# Substitutions in a minibinder against an Aciduliprofundum protein

The target was the MJ1316 RNA cyclic group end recognition domain-containing protein from Aciduliprofundum.

Target sequence: MVRKILNEYKWRQDRDFNLIEVHYIDRLSPRGYAILKGEDIEDMGDRFIFTKNGMIPYHRVIRILYDGKIIYEKTRGYHNKYSKKP

Starting binder: PSAAERRRARRAFLEIAESAYRSGFEPDYGAPLSPERRELVLAMFRFLVASGEQPFLRQILTNPEYSPAQKEEMAIEYVFFAIRKAHREMAQ

A model of the two together, with the target as the first chain:
Amino acid sequence: MVRKILNEYKWRQDRDFNLIEVHYIDRLSPRGYAILKGEDIEDMGDRFIFTKNGMIPYHRVIRILYDGKIIYEKTRGYHNKYSKKP
Amino acid sequence: PSAAERRRARRAFLEIAESAYRSGFEPDYGAPLSPERRELVLAMFRFLVASGEQPFLRQILTNPEYSPAQKEEMAIEYVFFAIRKAHREMAQ
């Protein structure tokens, strides 16, 4: 799901990937998550987002915003029996 | 490592990546690798760690949150990313 959304926004000509924000779980952050901007994403692999200084697994992503608007949000501890996997 | 040492390591990696690409090694996400190609990829990862250019790679190896198998898969995915990046840079 996350990989598909990011690839869609990366390659669609009517989208500006620099307007993407990715919020992901980060235990070192006081608020429990960190923000990754689209301009800092170097590549999207099979299971990881690659940045200059790291690899972020898709399953740590909790929200994706485009131009300030939420376009993806992970279900909060609420497990659907049909399970939506990254 | 000094800046000059990092540049030499990057150049050596780019030469290995180009050679692997020309020999028909195709970076492919999640696809099974032959045992021989898997060992090549893991050797390339160890080379990248030793180069010092990307300090976070050593943190992958030492992070107790990941099993040895998970660390190998992370290493493989990183090498594929590095090959793709090198090819983009050489295509200029």

All structures and effects described here were computed, not measured by experiment.

## Helix 3 and the loop at position 29

The first mutant, with tryptophan in place of the binder's Phe56, was predicted to bind no differently from the starting design, which remained the incumbent. Both rings, projecting from helix 3, lay against target Asn53, Gly54 and Met55. Tryptophan added a hydrogen bond to the backbone of target Lys52, without evident benefit.

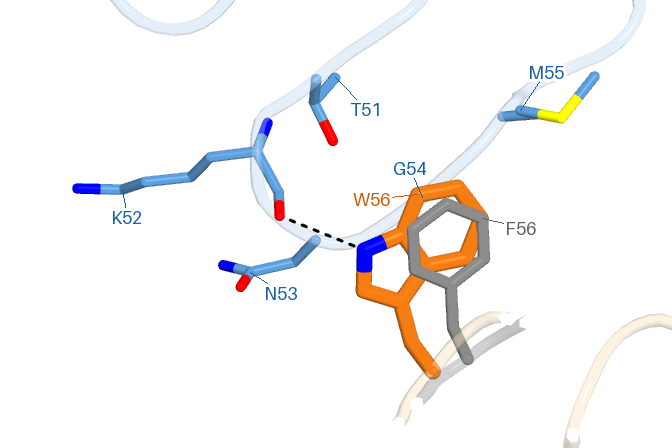
Tryptophan (orange) in place of Phe56 (gray), with target residues Thr51 to Met55 (blue). Here and below, any dashes link polar atoms that lie close in one sampled model; the text follows the consensus of the predictions, so the two can differ.

With leucine in place of the binder's Tyr29, the computed verdict was essentially no change, and tyrosine stayed. Either loop residue rested against target Asp46, a modest contact that apparently needed no ring.

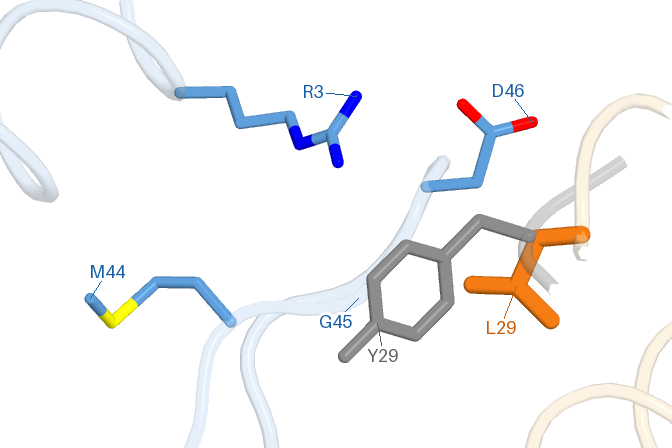
Leucine in place of Tyr29, with target Met44, Gly45 and Asp46.

Arginine in place of Tyr29, together with phenylalanine in place of Met74, was expected to weaken binding. Tyr29 had touched target Asp46, and Met74, on helix 4, target Phe48. The rejected mutant could not be placed reliably on the target, leaving the responsible substitution unknown.

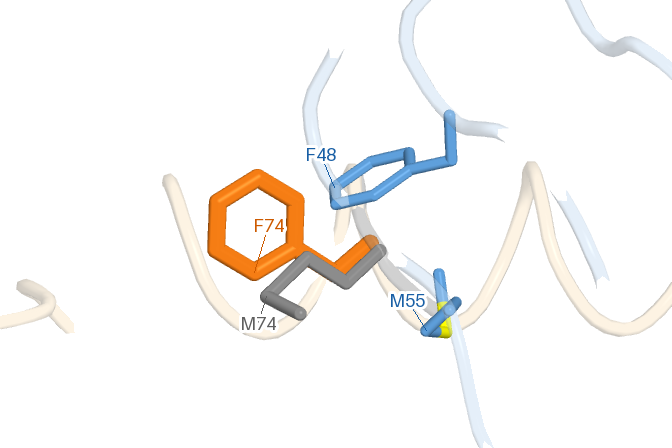
Phenylalanine in place of Met74, with target Phe48 and Met55.

## Helix 4 and the aromatic contacts

According to the prediction, histidine in place of Phe81 bound better, and this mutant became the incumbent. Phenylalanine, on helix 4, had lain against target Glu42, Asp43 and Phe50. Histidine kept the packing on Glu42 and Phe50 and hydrogen-bonded to Glu42, so a polar ring seemed to suit this partly acidic surface. The binder's Tyr29 also gained a hydrogen bond to target Asp43 and packing on Phe50, while its Glu77 bonded to the backbone of target Phe48.

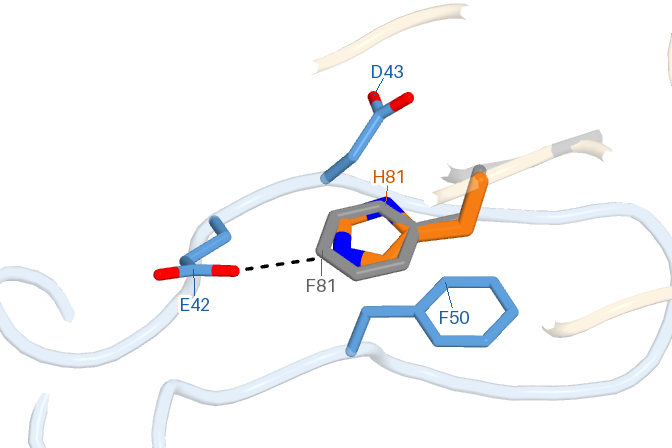
Histidine in place of Phe81, with target Glu42, Asp43 and Phe50.

When valine was introduced in place of His81, the modelled result was a large impairment, with no dependable pose, and histidine was retained. Valine's short side chain could not hydrogen-bond to target Glu42 and probably covered Phe50 less well than either ring.

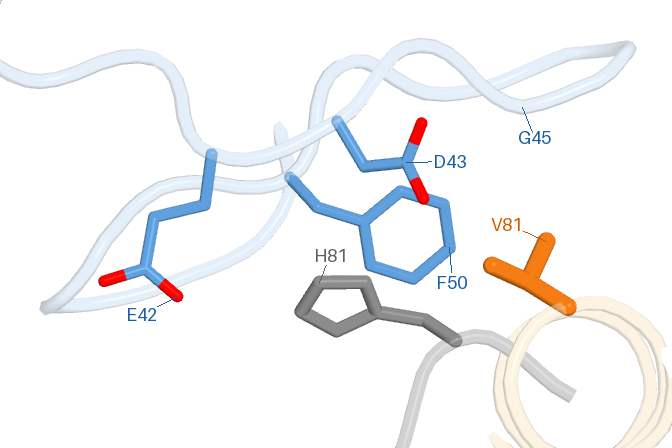
Valine in place of His81, with target Glu42, Asp43 and Phe50.

Leucine in place of Phe56, plus tryptophan in place of His81, was predicted to make binding much weaker. The pair removed the ring beside target Gly54 and put a bulkier one beside Glu42. No credible complex emerged to show which mattered, and both were discarded.

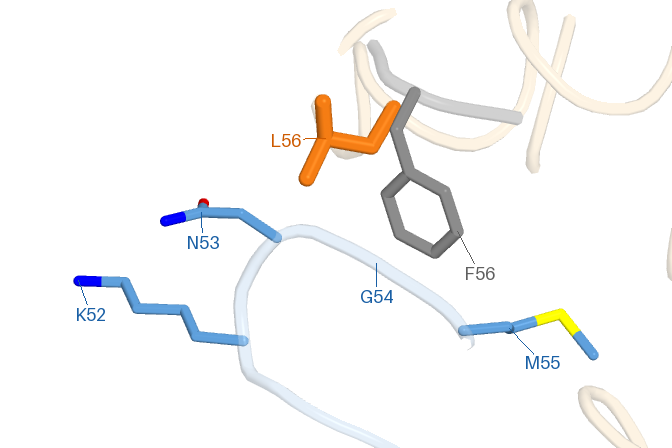
Leucine in place of Phe56, laid onto the earlier design's pose, with target Lys52 to Met55.

The mutant with valine in place of Tyr78 and tyrosine in place of Arg88 bound far worse in the prediction and was dropped. On helix 4, Tyr78 had covered target Phe50 and Met55, and Arg88 had formed a salt bridge with Asp43. Losing either the bulk or the charge could have explained the uncertain pose.

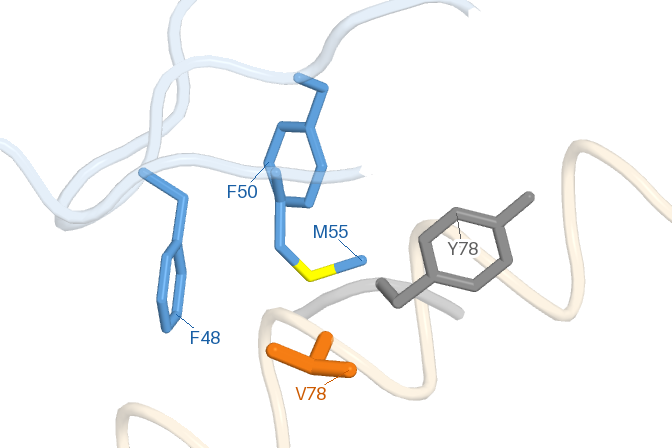
Valine in place of Tyr78, with target Phe48, Phe50 and Met55.

With asparagine in place of Phe56, the computed verdict was severe impairment, again without a trustworthy pose, so phenylalanine remained. Since tryptophan had been tolerated, the surface at target Asn53 to Met55 appeared to prefer a broad ring to a small amide. Glycine has no side chain, so Gly54 plausibly offered a flat resting place.

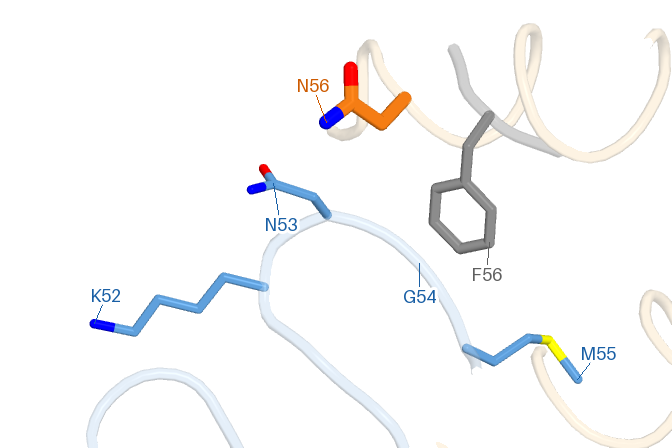
Asparagine in place of Phe56, with target Lys52 to Met55.

## Polar contacts from the loops

Aspartate in place of Glu65 was expected to weaken binding and was not kept. Glutamate had reached from a binder loop to form salt bridges with target Arg27 and Arg60. Aspartate, equally charged but a carbon shorter, only grazed Arg60, suggesting that reach mattered. New contacts from binder Glu73 to target Arg47 and binder Met74 to target Met55 did not compensate.

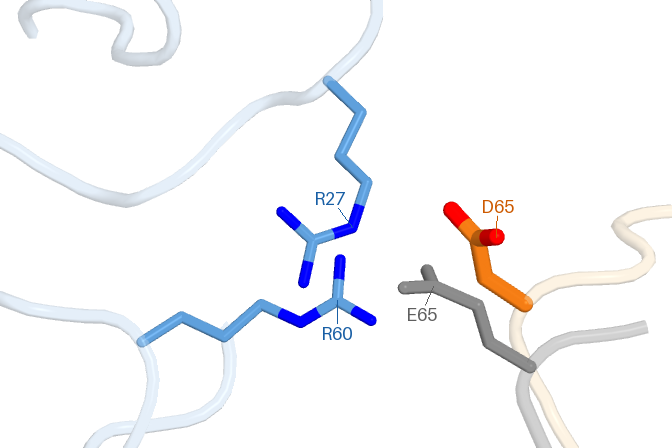
Aspartate in place of Glu65, with target Arg27 and Arg60.

According to the prediction, phenylalanine in place of Tyr29 bound worse than the incumbent, which stood. Without the hydroxyl, the hydrogen bond to target Asp43 vanished, and packing shrank to Gly45 and Asp46, despite a new salt bridge from binder Glu77 to target Arg47. Leucine had probably been harmless earlier because Tyr29 made that hydrogen bond only after His81 arrived.

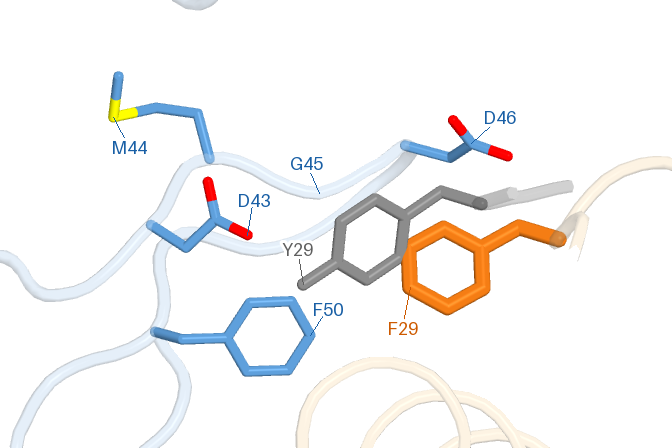
Phenylalanine in place of Tyr29, with target Asp43 to Asp46 and Phe50.

With serine in place of Glu65 and methionine in place of Tyr78, the modelled outcome was a large impairment, and neither was adopted. Serine made no lasting contact where glutamate had met the target's arginines, and methionine kept target Met55 but lost Phe50. Binder Phe56 also left target Met55, and binder Glu77 lost its bond to the Phe48 backbone. The substitutions' separate costs were unknown.

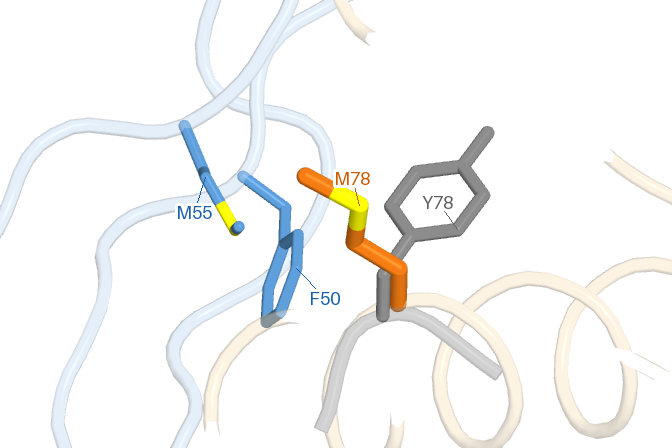
Methionine in place of Tyr78, with target Phe50 and Met55.

## Around the target's Phe48 and Phe50

Arginine in place of Met74, combined with alanine in place of Glu77, was predicted to make binding much tighter, giving a new incumbent. Glu77 had hydrogen-bonded to the target backbone from Asp46 to Phe48, but held its negative charge near Asp46. Alanine gave up those bonds and simply rested on Phe48. Arginine kept methionine's contact with Phe48 and extended to Met55, while binder Glu73 gained a salt bridge with target Arg47 and packing on Phe48. Relief of charge repulsion and broader packing were both plausible causes, but neither substitution was tested alone.

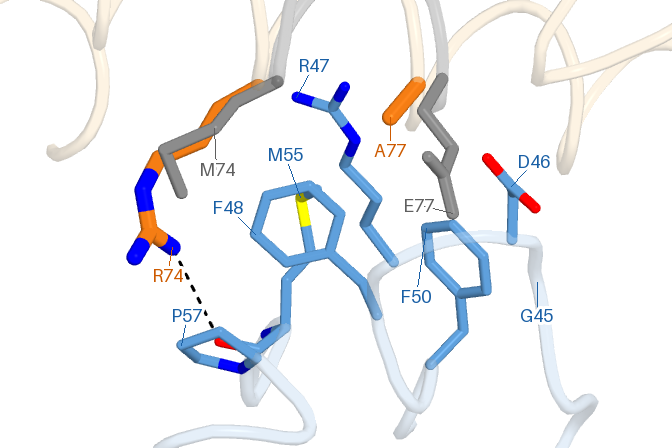
Alanine in place of Glu77 and arginine in place of Met74, with target Asp46, Arg47, Phe48, Phe50 and Met55.

Valine in place of Phe80 bound better in the prediction and was carried forward. Neither side chain on helix 4 consistently touched the target. Binder Tyr29 gained packing on target Asp43 and binder His81 on Glu42, while binder Arg84 lost its salt bridge to Asp43. The effect was presumably indirect, and these shifts did not clearly explain it.

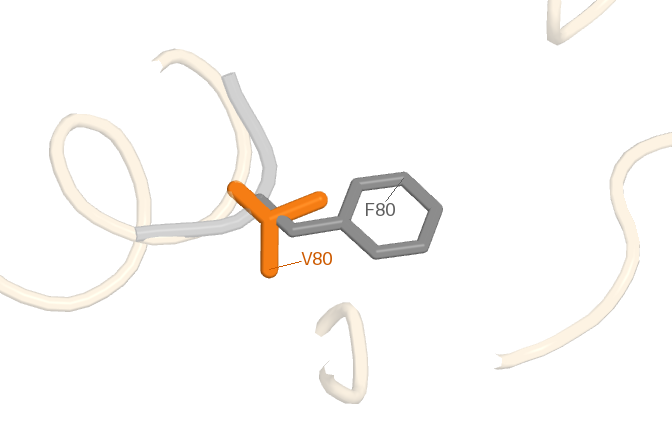
Valine in place of Phe80, with no target residue close enough to be drawn.

With phenylalanine in place of Tyr78, the computed verdict was about the same binding, so tyrosine stayed. Both packed against target Phe50 and Met55, suggesting that this hydrophobic patch used the ring and had little need for the hydroxyl.

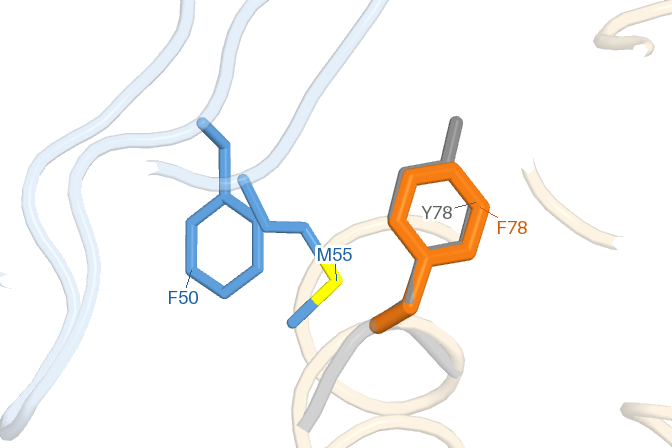
Phenylalanine in place of Tyr78, with target Phe50 and Met55.

Histidine in place of Tyr29, with tryptophan in place of Phe56, was expected to weaken binding, and the incumbent stood. Histidine merely brushed target Asp46, losing tyrosine's hold on Asp43 and Phe50, and binder His81 and Lys85 lost contacts with target Glu42. Tryptophan preserved the packing on target Asn53 to Met55 and had been neutral in the starting design, making histidine the likelier cause.

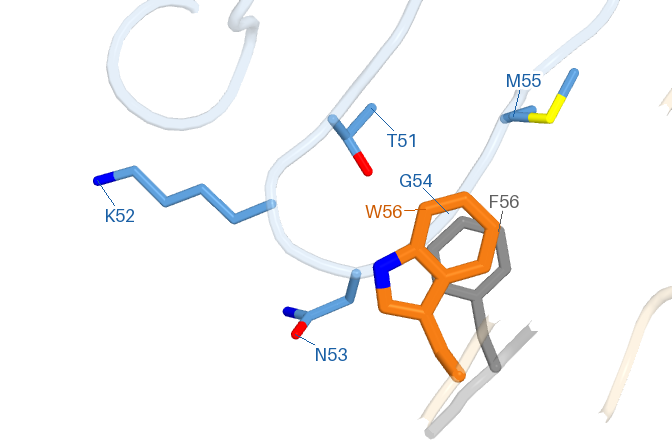
Tryptophan in place of Phe56, with target Thr51 to Met55.

According to the prediction, isoleucine in place of Ala77 with asparagine in place of Tyr78 bound far worse, and the mutant was set aside without a reliable pose. Isoleucine might have crowded target Phe48 and Phe50, where alanine had fitted, or asparagine might have left Phe50 and Met55 poorly covered.

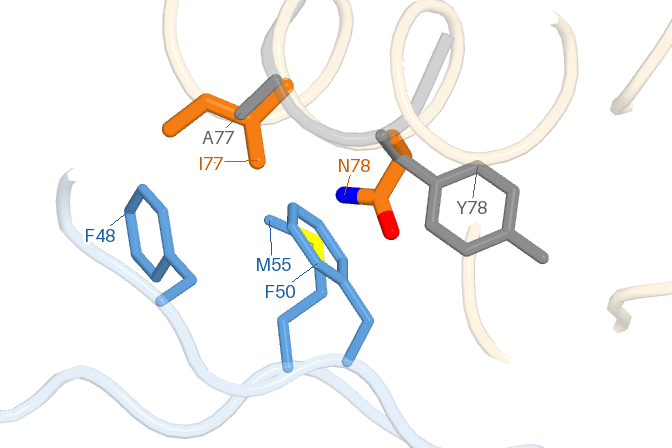
Isoleucine in place of Ala77 and asparagine in place of Tyr78, laid onto the earlier design's pose, with target Phe48, Phe50 and Met55.

## The edge near the target's Lys52

With aspartate in place of Gln54, the modelled result was a large impairment, and glutamine was retained. This binder loop residue had only skimmed target Lys52, and aspartate made no stable contact despite its complementary charge. So small a contact change did not account for the loss.

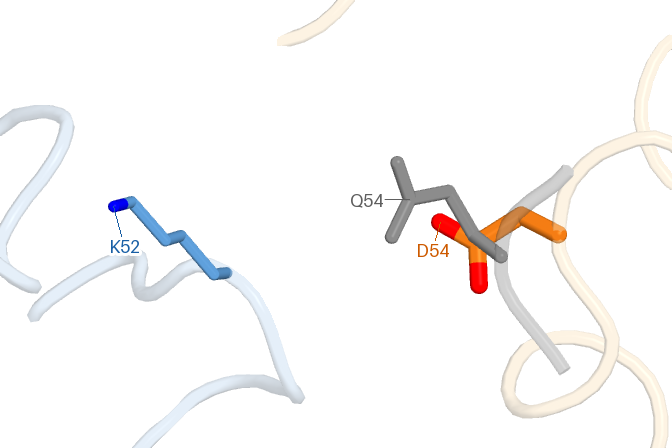
Aspartate in place of Gln54, with target Lys52.

## What the target wants from a binder

The best design carried Arg74, Ala77, Val80 and His81. It was predicted to bind far better than the start, with a confidently modelled interface.

Final binder: PSAAERRRARRAFLEIAESAYRSGFEPDYGAPLSPERRELVLAMFRFLVASGEQPFLRQILTNPEYSPAQKEERAIAYVVHAIRKAHREMAQ

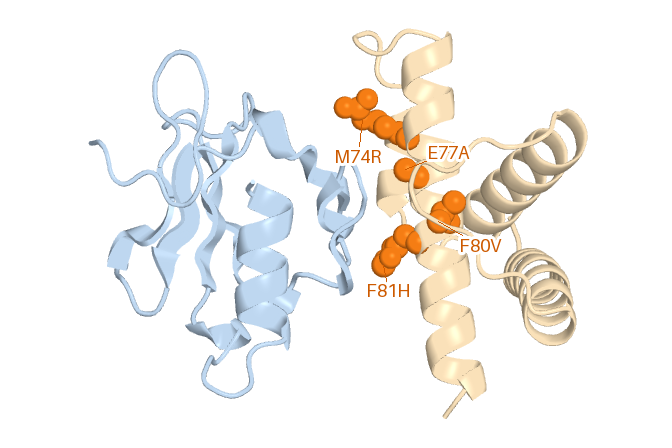
The final complex, with the target pale blue, the binder pale orange and the side chains that differ from the start as orange spheres.

The predictions favored covering the target's Phe48, Phe50 and Met55 with an aromatic ring at binder position 78 and the combination of long Arg74 and small Ala77. Position 56 needed a ring, phenylalanine or tryptophan, over target Asn53 to Met55. At the acidic border, they favored side chains that both packed and hydrogen-bonded: His81 for target Glu42 and Tyr29 for target Asp43.

Salt bridges surrounded this core, joining binder Glu65, Glu73, Lys85 and Arg88 to target Arg27, Arg47, Glu42 and Asp43, respectively. Of these binder positions, only 65 was varied alone, and it preferred glutamate's length. Away from direct contact, position 80 favored valine over phenylalanine.

The predictions argued against small side chains at binder positions 56 and 81, removing Tyr29's hydroxyl once it engaged the target, and aspartate at 54 or 65. More tentatively, because the evidence came from paired substitutions, they also discouraged nonaromatic residues at 78 and a negative charge at 77 beside the target's Asp46.